Engineer: The target is a DNA-binding helix-turn-helix protein from Eubacteriales: MTPKTFGKQLLEIRTTLGLSQTEVAEAAEVSQSYVCQLEQDKFVPSITVVLRLAKALRVPVERLLPTEPELKKRRCAS

The starting antibody Fv, numbered sequentially along each chain, is: VH: EVQLVESGGGLVQPGGSLRLSCAASGFTFSGYAMSWVRQAPGKGLEWVSVIDTLGDTDYADSVKGRFTISRHNSKNTLYLQMNSLRAEDTAVYYCAREEVALDVWGQGTTVTVSS VL: DIVMTQSPSFLSASVGDRVTITCRASQGIGKHYLAWYQQKPGKAPKLLIYAANNLQSGVPSRFSGSGSGTEFTLTISSLQPEDFATYYCQQSDMSGPRTFGQGTKLEIK

A model of the two together, with the target as the first chain:
């Protein structure tokens, strides 16, 4: 089972809605190339950009977060 | 279980005010845009207002300046303050959660504006 | 403002029929936030289709949506007795009002 990254989540939601990268970029107040790079997982966006993207896509922020397997990789030793 | 429960409806005179409440449970309320939608007796659905996760709002032209949508995220509650009520505001008022579309609805609360 | 016009306003059909309801926007909106709802008498509406052609979880597969631009359709491939209801389309752009069509009342013969 492939873990879902922020970029994969963004791509899936955007394409489900039929939105272009340009349309998402305009709504989130970033460049089209920045959206493209996000979808390629080249950056981890700021919380401000995540909130704008969630608003633009009309989804809760949780829909953009990495899946549970990826979150477990980031846990410190307990 | 995801639930929305409206309250605060009732009978009010023209020019009066009411505040509707919508109690949310079973989901992270602060993460969703929320809308009010109304339906006059025997009529279709009319969208009234939305408030998003950043607190930005929008209104139908028919209610602008008279109605105010708000939310209290720590109380999981959505509000609609209705002022300067008119007979044409008589309707069942639904609150609804938005995930792309209005995916969860309450049962509605009835507002009657009559002399 | 965008006006959504549904046709027909009333529809009568038999169990097993294929039914199509059309929603036309006064200006092009794309499929992004076009949704279809079912409402039975005395009940709150229920989401059927979001983003023009995506079936909401728990909705029977006989329901489907299509369209783009100014014209969108809801199709029921084989009408069932429980499909007696009023159907509404709803649109919005990326921002702005979430406008409903006037509704289509579906009666079963």
């Amino acid at each position: 089972m492939t873990p879902k990254t922020f970029g994969k989540q963004l791509l899936e939601i955007r394409t489900t809605l039929g939105l272009s990268q340009t349309e998402v970029a305009e709504a989130a107040e970033v460049s089209q190339s920045y959206v493209c790079q996000l979808e390629q997982d080249k950056f981890v966006p700021s919380i401000t950009v995540v909130l704008r993207l969630a608003k633009a896509l009309r989804v809760p922020v949780e829909r953009l977060l990495p899946t549970e397997p990826e979150l477990k990789k980031r846990r410190c030793a307990s | 279980e995801v639930q929305l429960v409206e309250s605060g409806g009732g009978l009010v005179q023209p020019g009066g005010s009411l505040r509707l409440s919508c109690a949310a449970s079973g989901f992270t309320f602060s993460g969703y845009a929320m809308s009010w939608v109304r339906q006059a007796p025997g009529k279709g659905l009319e969208w009234v207002s939305v408030i998003d996760t950043l607190g930005d709002t929008d209104y139908a032209d028919s209610v602008k300046g008279r109605f105010t949508i708000s939310r209290h995220n720590s109380k999981n509650t959505l509000y609609l303050q209705m002022n300067s009520l008119r007979a044409e505001d008589t309707a069942v008022y639904y609150c609804a959660r938005e995930e792309v579309a209005l995916d969860v609805w309450g049962q509605g609360t009835t507002v009657t504006v009559s002399s | 403002d965008i006006v959504m016009t549904q046709s027909p306003s009333f529809l009568s059909a038999s169990v097993g029929d294929r039914v199509t309801i059309t929603c036309r926007a006064s200006q092009g909106i794309g499929k992004h936030y076009l949704a279809w709802y079912q409402q039975k008498p005395g009940k709150a509406p229920k989401l059927l289709i979001y983003a023009a052609n995506n079936l909401q979880s728990g909705v029977p597969s006989r329901f489907s949506g299509s369209g783009s631009g100014t014209e969108f359709t809801l199709t029921i491939s084989s009408l069932q007795p429980e499909d007696f209801a009023t159907y509404y389309c709803q649109q919005s752009d990326m921002s702005g009002p979430r406008t409903f069509g006037q509704g289509t009342k579906l009666e079963i013969k």

Analyst: Every structure, gain and loss discussed here is computed rather than measured.

Engineer: How does heavy G31S with light H32F look for binding?

Analyst: Promising: predicted binding improves, and this becomes the template. In CDR-L1, His32 hydrogen-bonds to the target backbone, whereas Phe32 nestles against target Leu17, Leu19, Leu57 and Arg58, a largely nonpolar patch that plausibly suits it. In CDR-H1, Ser31 meets target Pro60, which glycine only grazes, and hydrogen-bonds to target Glu62. Either mutation could supply the gain.

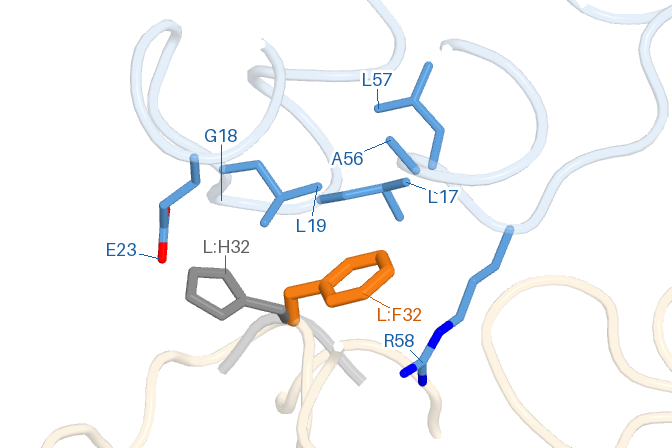
Light H32F, with the old side chain gray, the new one orange, and target residues including Leu17, Leu19, Leu57 and Arg58 blue. Each close-up shows one of several predicted models, with close polar atoms joined by dashes; some don't hold up in repeat predictions, and the text doesn't count them.

Engineer: Would heavy V100P with light F32Y be a step backward?

Analyst: Yes, modelled binding worsens sharply. In CDR-H3, proline keeps valine's contact with target Leu17 but, lacking an amide hydrogen, loses the backbone hydrogen bond to target Arg58. Light Tyr32 leaves the leucine patch for target Gly18, perhaps because its hydroxyl fits poorly there.

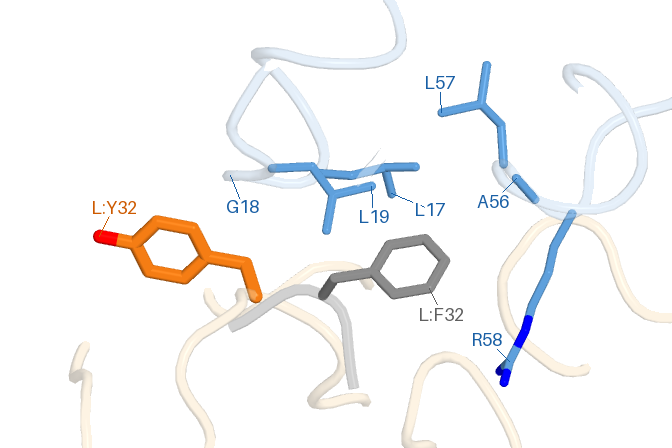
Light F32Y beside target Leu17, Gly18, Leu19 and Leu57.

Engineer: Explain what light Y50M with light A51G does to binding.

Analyst: The pair severely impairs predicted binding. Framework Tyr50 and CDR-L2 Ala51 both rest against target Leu17. Removing the ring and methyl group may uncover that leucine, but the variant has no reliable placement to confirm this.

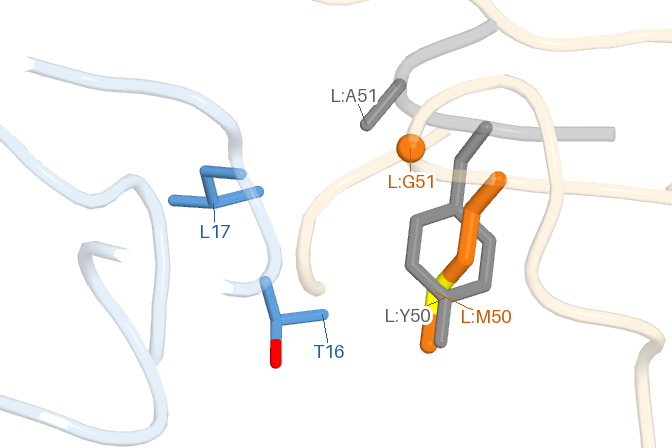
Light Y50M and A51G near target Thr16 and Leu17.

Engineer: If the binder carried heavy T53I and light M94W, would binding get stronger?

Analyst: Yes, it is predicted to strengthen, and both join the template. In CDR-H2, Thr53 only brushes target Lys55, while the more hydrophobic isoleucine lies against target Ala54 and Lys55. In CDR-L3, tryptophan gives up methionine's packing with target Leu19 and Ala27 and just reaches Arg58. The contacts point toward isoleucine, though the step doesn't separate the two.

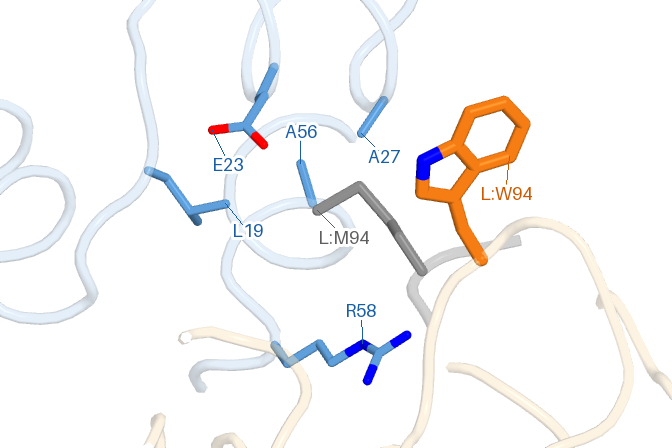
Light M94W with target Leu19, Ala27 and Arg58.

Engineer: Is heavy E98D with light F32H an upgrade over the template?

Analyst: No, it's a large predicted downgrade, with no dependable bound structure. The shorter aspartate in CDR-H3 may fall short of target Arg58, which Glu98 touches, and histidine returns a polar ring to the leucine patch.

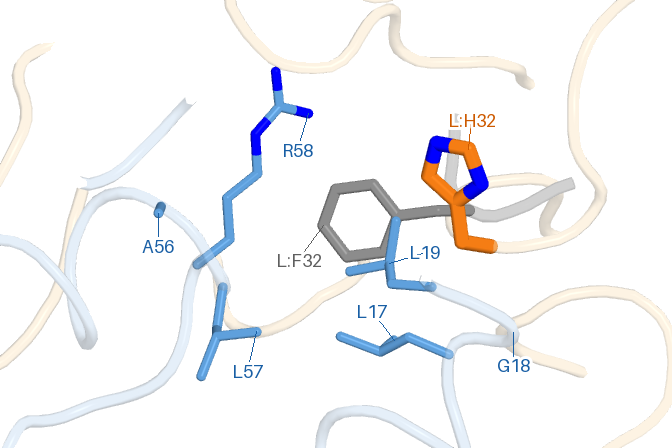
Light F32H facing target Leu17, Leu19, Leu57 and Arg58.

Engineer: How does light F32W with light R98K look?

Analyst: Poor; computed binding deteriorates greatly. Tryptophan retains target Leu17 and Leu19 but loses Leu57 and Arg58, suggesting it is too bulky to sit as phenylalanine does. In CDR-L3, lysine still leaves a positive charge near target Arg58.

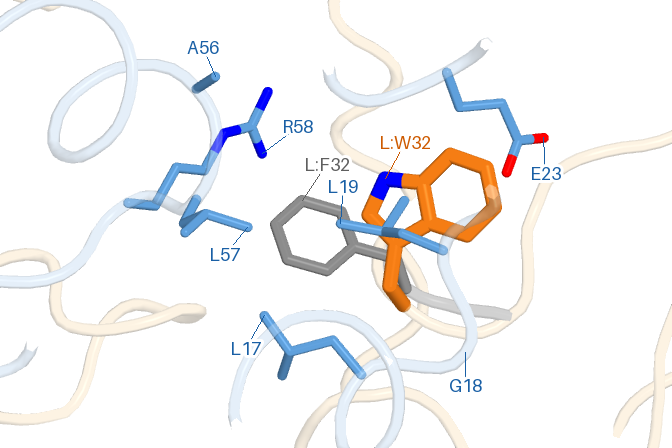
Light F32W beside target Leu17, Leu19, Leu57 and Arg58.

Engineer: Would light F32E with light Y33W be a step backward?

Analyst: Yes, expected binding is far worse, and the variant's placement is uncertain. Glutamate would put a charge among the target leucines that Phe32 covers, while tryptophan may disturb the fit of light Tyr33 against target Arg58.

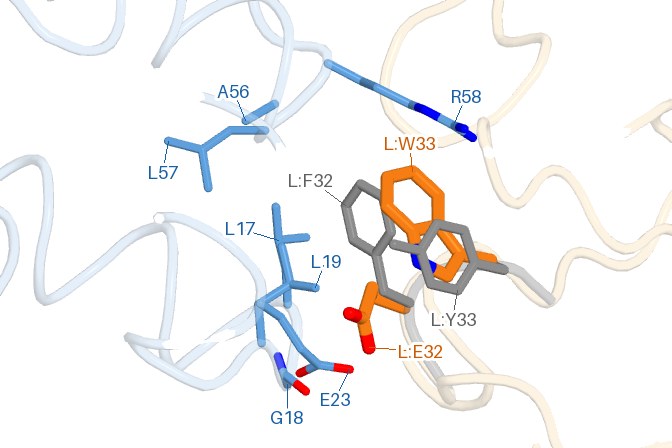
Light F32E and Y33W, overlaid on the template's pose, near target Leu17, Leu19 and Arg58.

Engineer: Explain what heavy V100D with light K31I does.

Analyst: It badly impairs modelled binding, leaving no trustworthy complex. Aspartate replaces a nonpolar contact with target Leu17, where burying a charge is probably costly. In CDR-L1, isoleucine replaces a lysine that touches target Gly18.

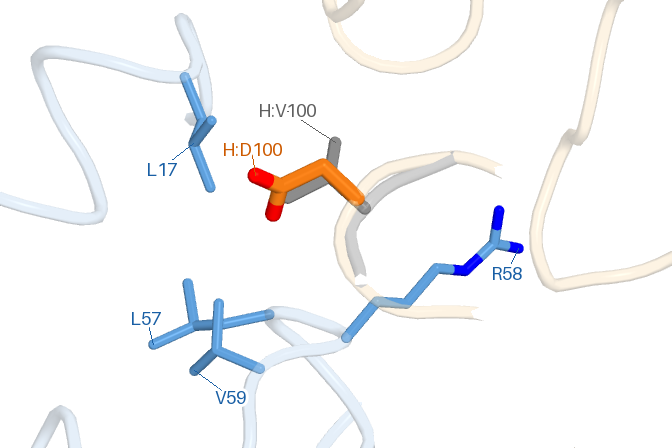
Heavy V100D, overlaid on the template's pose, near target Leu17 and Arg58.

Engineer: With heavy V100T and light Y33L, would binding get stronger?

Analyst: No, it is predicted to weaken instead. Threonine, shaped like valine, preserves the contact with target Leu17 and the backbone bond to Arg58, but adds polarity. Light Leu33 loses tyrosine's packing against target Arg58. New contacts elsewhere apparently don't compensate.

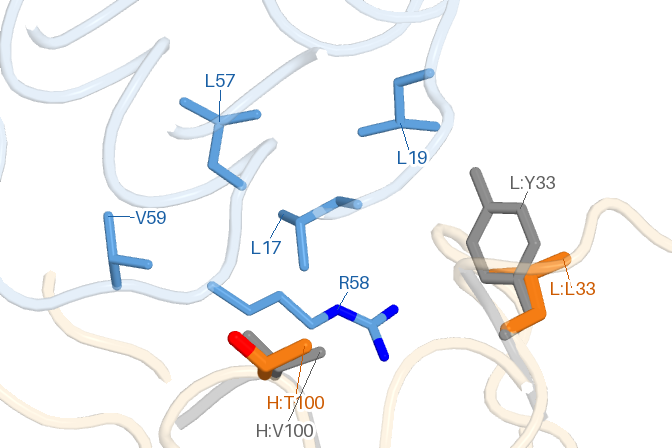
Heavy V100T and light Y33L with target Leu17 and Arg58.

Engineer: Is light D93T with light R98Y an upgrade?

Analyst: Yes, it's a predicted upgrade, and both CDR-L3 mutations enter the template. Tyrosine removes a positive charge beside target Arg58, plausibly easing repulsion, while threonine replaces an aspartate with no lasting contact. Both only skim Arg58, but light Trp94 now presses against it.

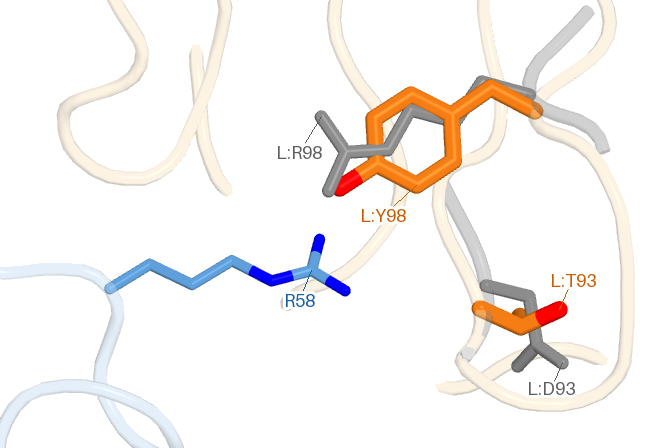
Light R98Y and D93T around target Arg58.

Engineer: How does light K31R with light G96P look?

Analyst: Poor; modelled binding deteriorates. Light Lys31 has no stable contact in this template, whereas arginine hydrogen-bonds to the backbone of target Thr16 and touches Gly18. Light position 96 engages the target in neither form, yet light Trp94 loses target Arg58, so proline may reshape CDR-L3.

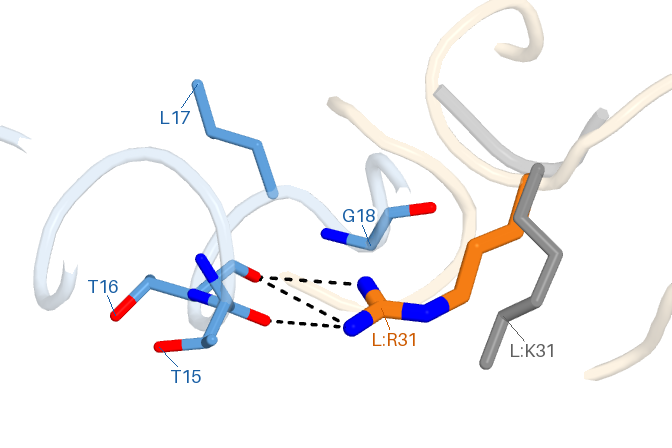
Light K31R near target Thr16 and Gly18.

Engineer: Would heavy Y32V with heavy V100A set the binder back?

Analyst: Yes, predicted binding worsens greatly, and no clear pose emerges. Both side chains shrink, probably thinning the packing of heavy Tyr32 on target Pro60 and of heavy Val100 on target Leu17.

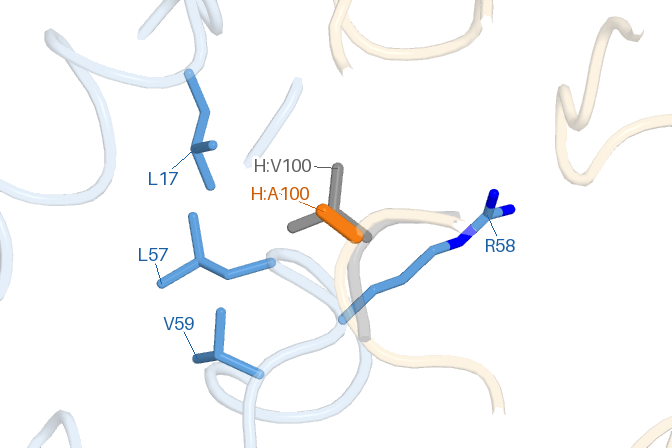
Heavy V100A, overlaid on the template's pose, beside target Leu17 and Arg58.

Engineer: Explain what heavy D52Y with light W94Q does.

Analyst: It strongly impairs computed binding. Tyrosine still touches target Lys55 but cannot form aspartate's salt bridge, and neighbouring heavy Ile53 and Leu54 lose that lysine. Glutamine trades tryptophan's broad contact with target Ala27, Lys55 and Arg58 for a glancing one with Arg58.

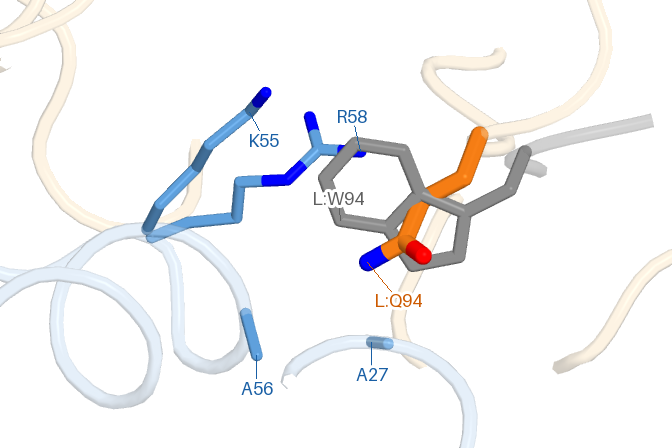
Light W94Q with target Ala27, Lys55 and Arg58.

Engineer: If the binder carried heavy L54F and light S92K, would binding get stronger?

Analyst: No, it is expected to weaken drastically, with no credible docking. In CDR-L3, Ser92 hydrogen-bonds to target Arg58, so lysine would bring bulk and like charge there. Phenylalanine may also crowd target Leu51 and Lys55, where heavy Leu54 fits.

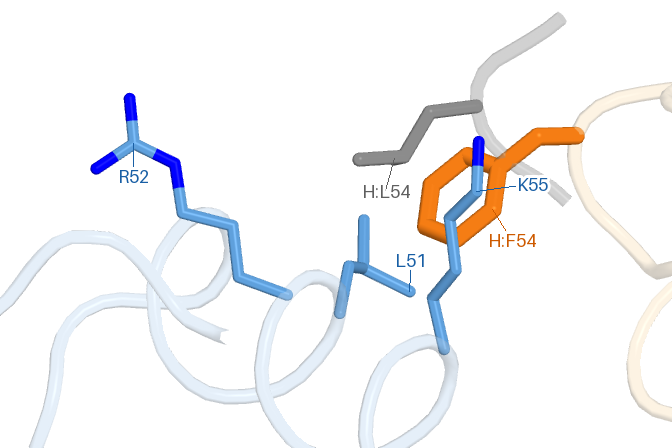
Heavy L54F near target Leu51, Arg52 and Lys55.

Engineer: Is heavy E99L with light Y33H an upgrade?

Analyst: No, it's a predicted downgrade. In CDR-H3, Glu99 touches target Pro60 and forms a salt bridge with Arg63; leucine meets target Val59 and Arg63 without pairing the charge. Histidine keeps little of tyrosine's contact with target Arg58, and light Trp94 shifts from target Lys55 and Arg58 to Leu19 and Glu23.

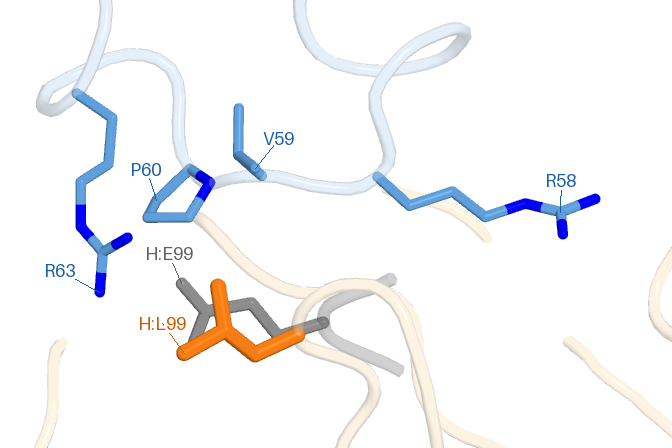
Heavy E99L beside target Val59, Pro60 and Arg63.

Engineer: How does heavy L54E with heavy D56W look?

Analyst: Very poor; predicted binding falls steeply, and the bound arrangement is unresolved. Tryptophan removes the acid that pairs with target Lys55. Glutamate supplies another nearby, but probably sacrifices leucine's nonpolar contact with target Leu51 and Lys55.

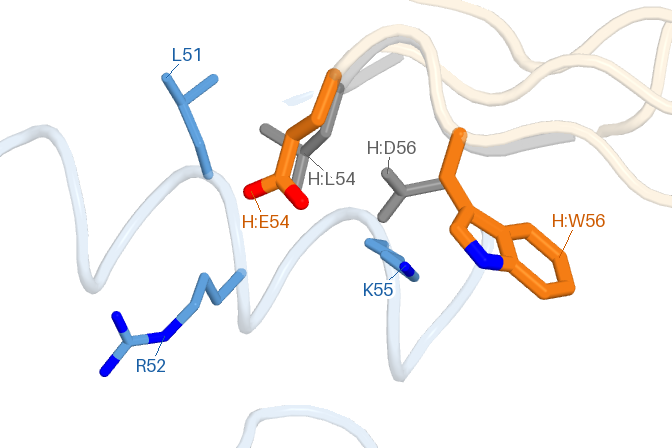
Heavy L54E and D56W, overlaid on the template's pose, near target Leu51, Arg52 and Lys55.

Engineer: Would heavy L54R with light W94F be a step backward?

Analyst: Yes, a large one in predicted binding, with no convincing pose. Arginine may repel target Lys55 where leucine packs, and phenylalanine may be too small to span target Ala27, Lys55 and Arg58 as tryptophan does.

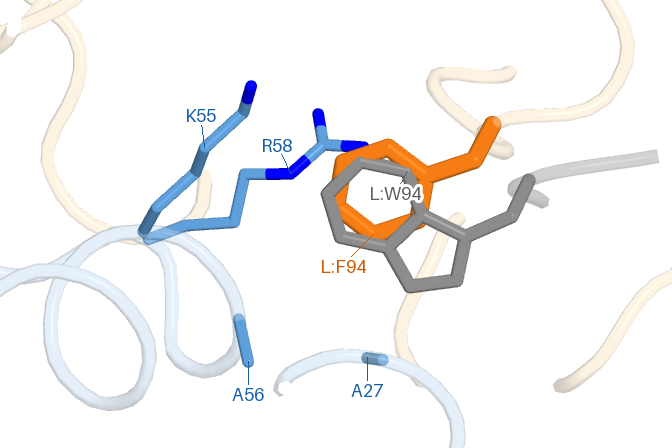
Light W94F facing target Ala27, Lys55 and Arg58.

Engineer: Which design comes out best?

Analyst: The template carrying heavy G31S and T53I with light H32F, D93T, M94W and R98Y, predicted to bind far better than the start: VH: EVQLVESGGGLVQPGGSLRLSCAASGFTFSSYAMSWVRQAPGKGLEWVSVIDILGDTDYADSVKGRFTISRHNSKNTLYLQMNSLRAEDTAVYYCAREEVALDVWGQGTTVTVSS VL: DIVMTQSPSFLSASVGDRVTITCRASQGIGKFYLAWYQQKPGKAPKLLIYAANNLQSGVPSRFSGSGSGTEFTLTISSLQPEDFATYYCQQSTWSGPYTFGQGTKLEIK

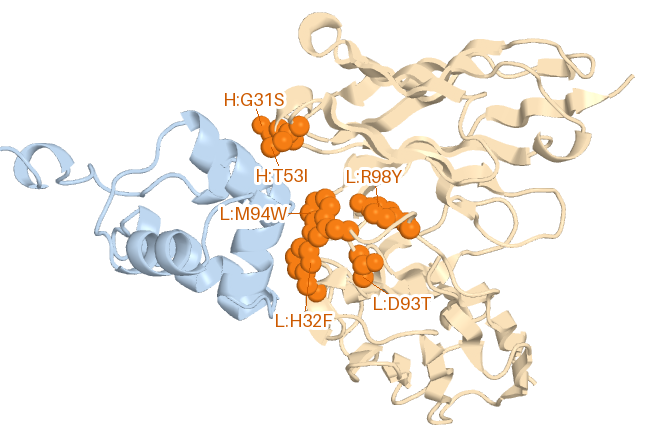
The final complex, with the target pale blue, the binder pale orange and the changed side chains as orange spheres.

Engineer: What does this target want from a binder?

Analyst: The predictions favor nonpolar cover for its leucine patch: light Phe32 against target Leu17, Leu19 and Leu57, with heavy Val100 and light Tyr50 and Ala51 around Leu17. They also favor acids opposite its basic residues: heavy Asp52 and Asp56 for target Lys55, heavy Glu98 for target Arg58, and heavy Glu99 for target Arg63.

Packing and hydrogen bonds surround those pairs. Target Lys55 takes hydrophobic heavy Ile53 and Leu54. Target Arg58 takes aromatic light Tyr33 and Trp94, plus hydrogen bonds with light Ser92 and the heavy Val100 backbone. Heavy Ser31 and Tyr32 cover target Pro60, with the serine also bonding to target Glu62.

Because the mutations come in pairs, individual preferences are inferences. Still, the predictions argue against polar or oversized groups on the leucine patch, positive charges near target Lys55 or Arg58, smaller packing residues, and the loss of salt bridges or the heavy Val100 backbone bond.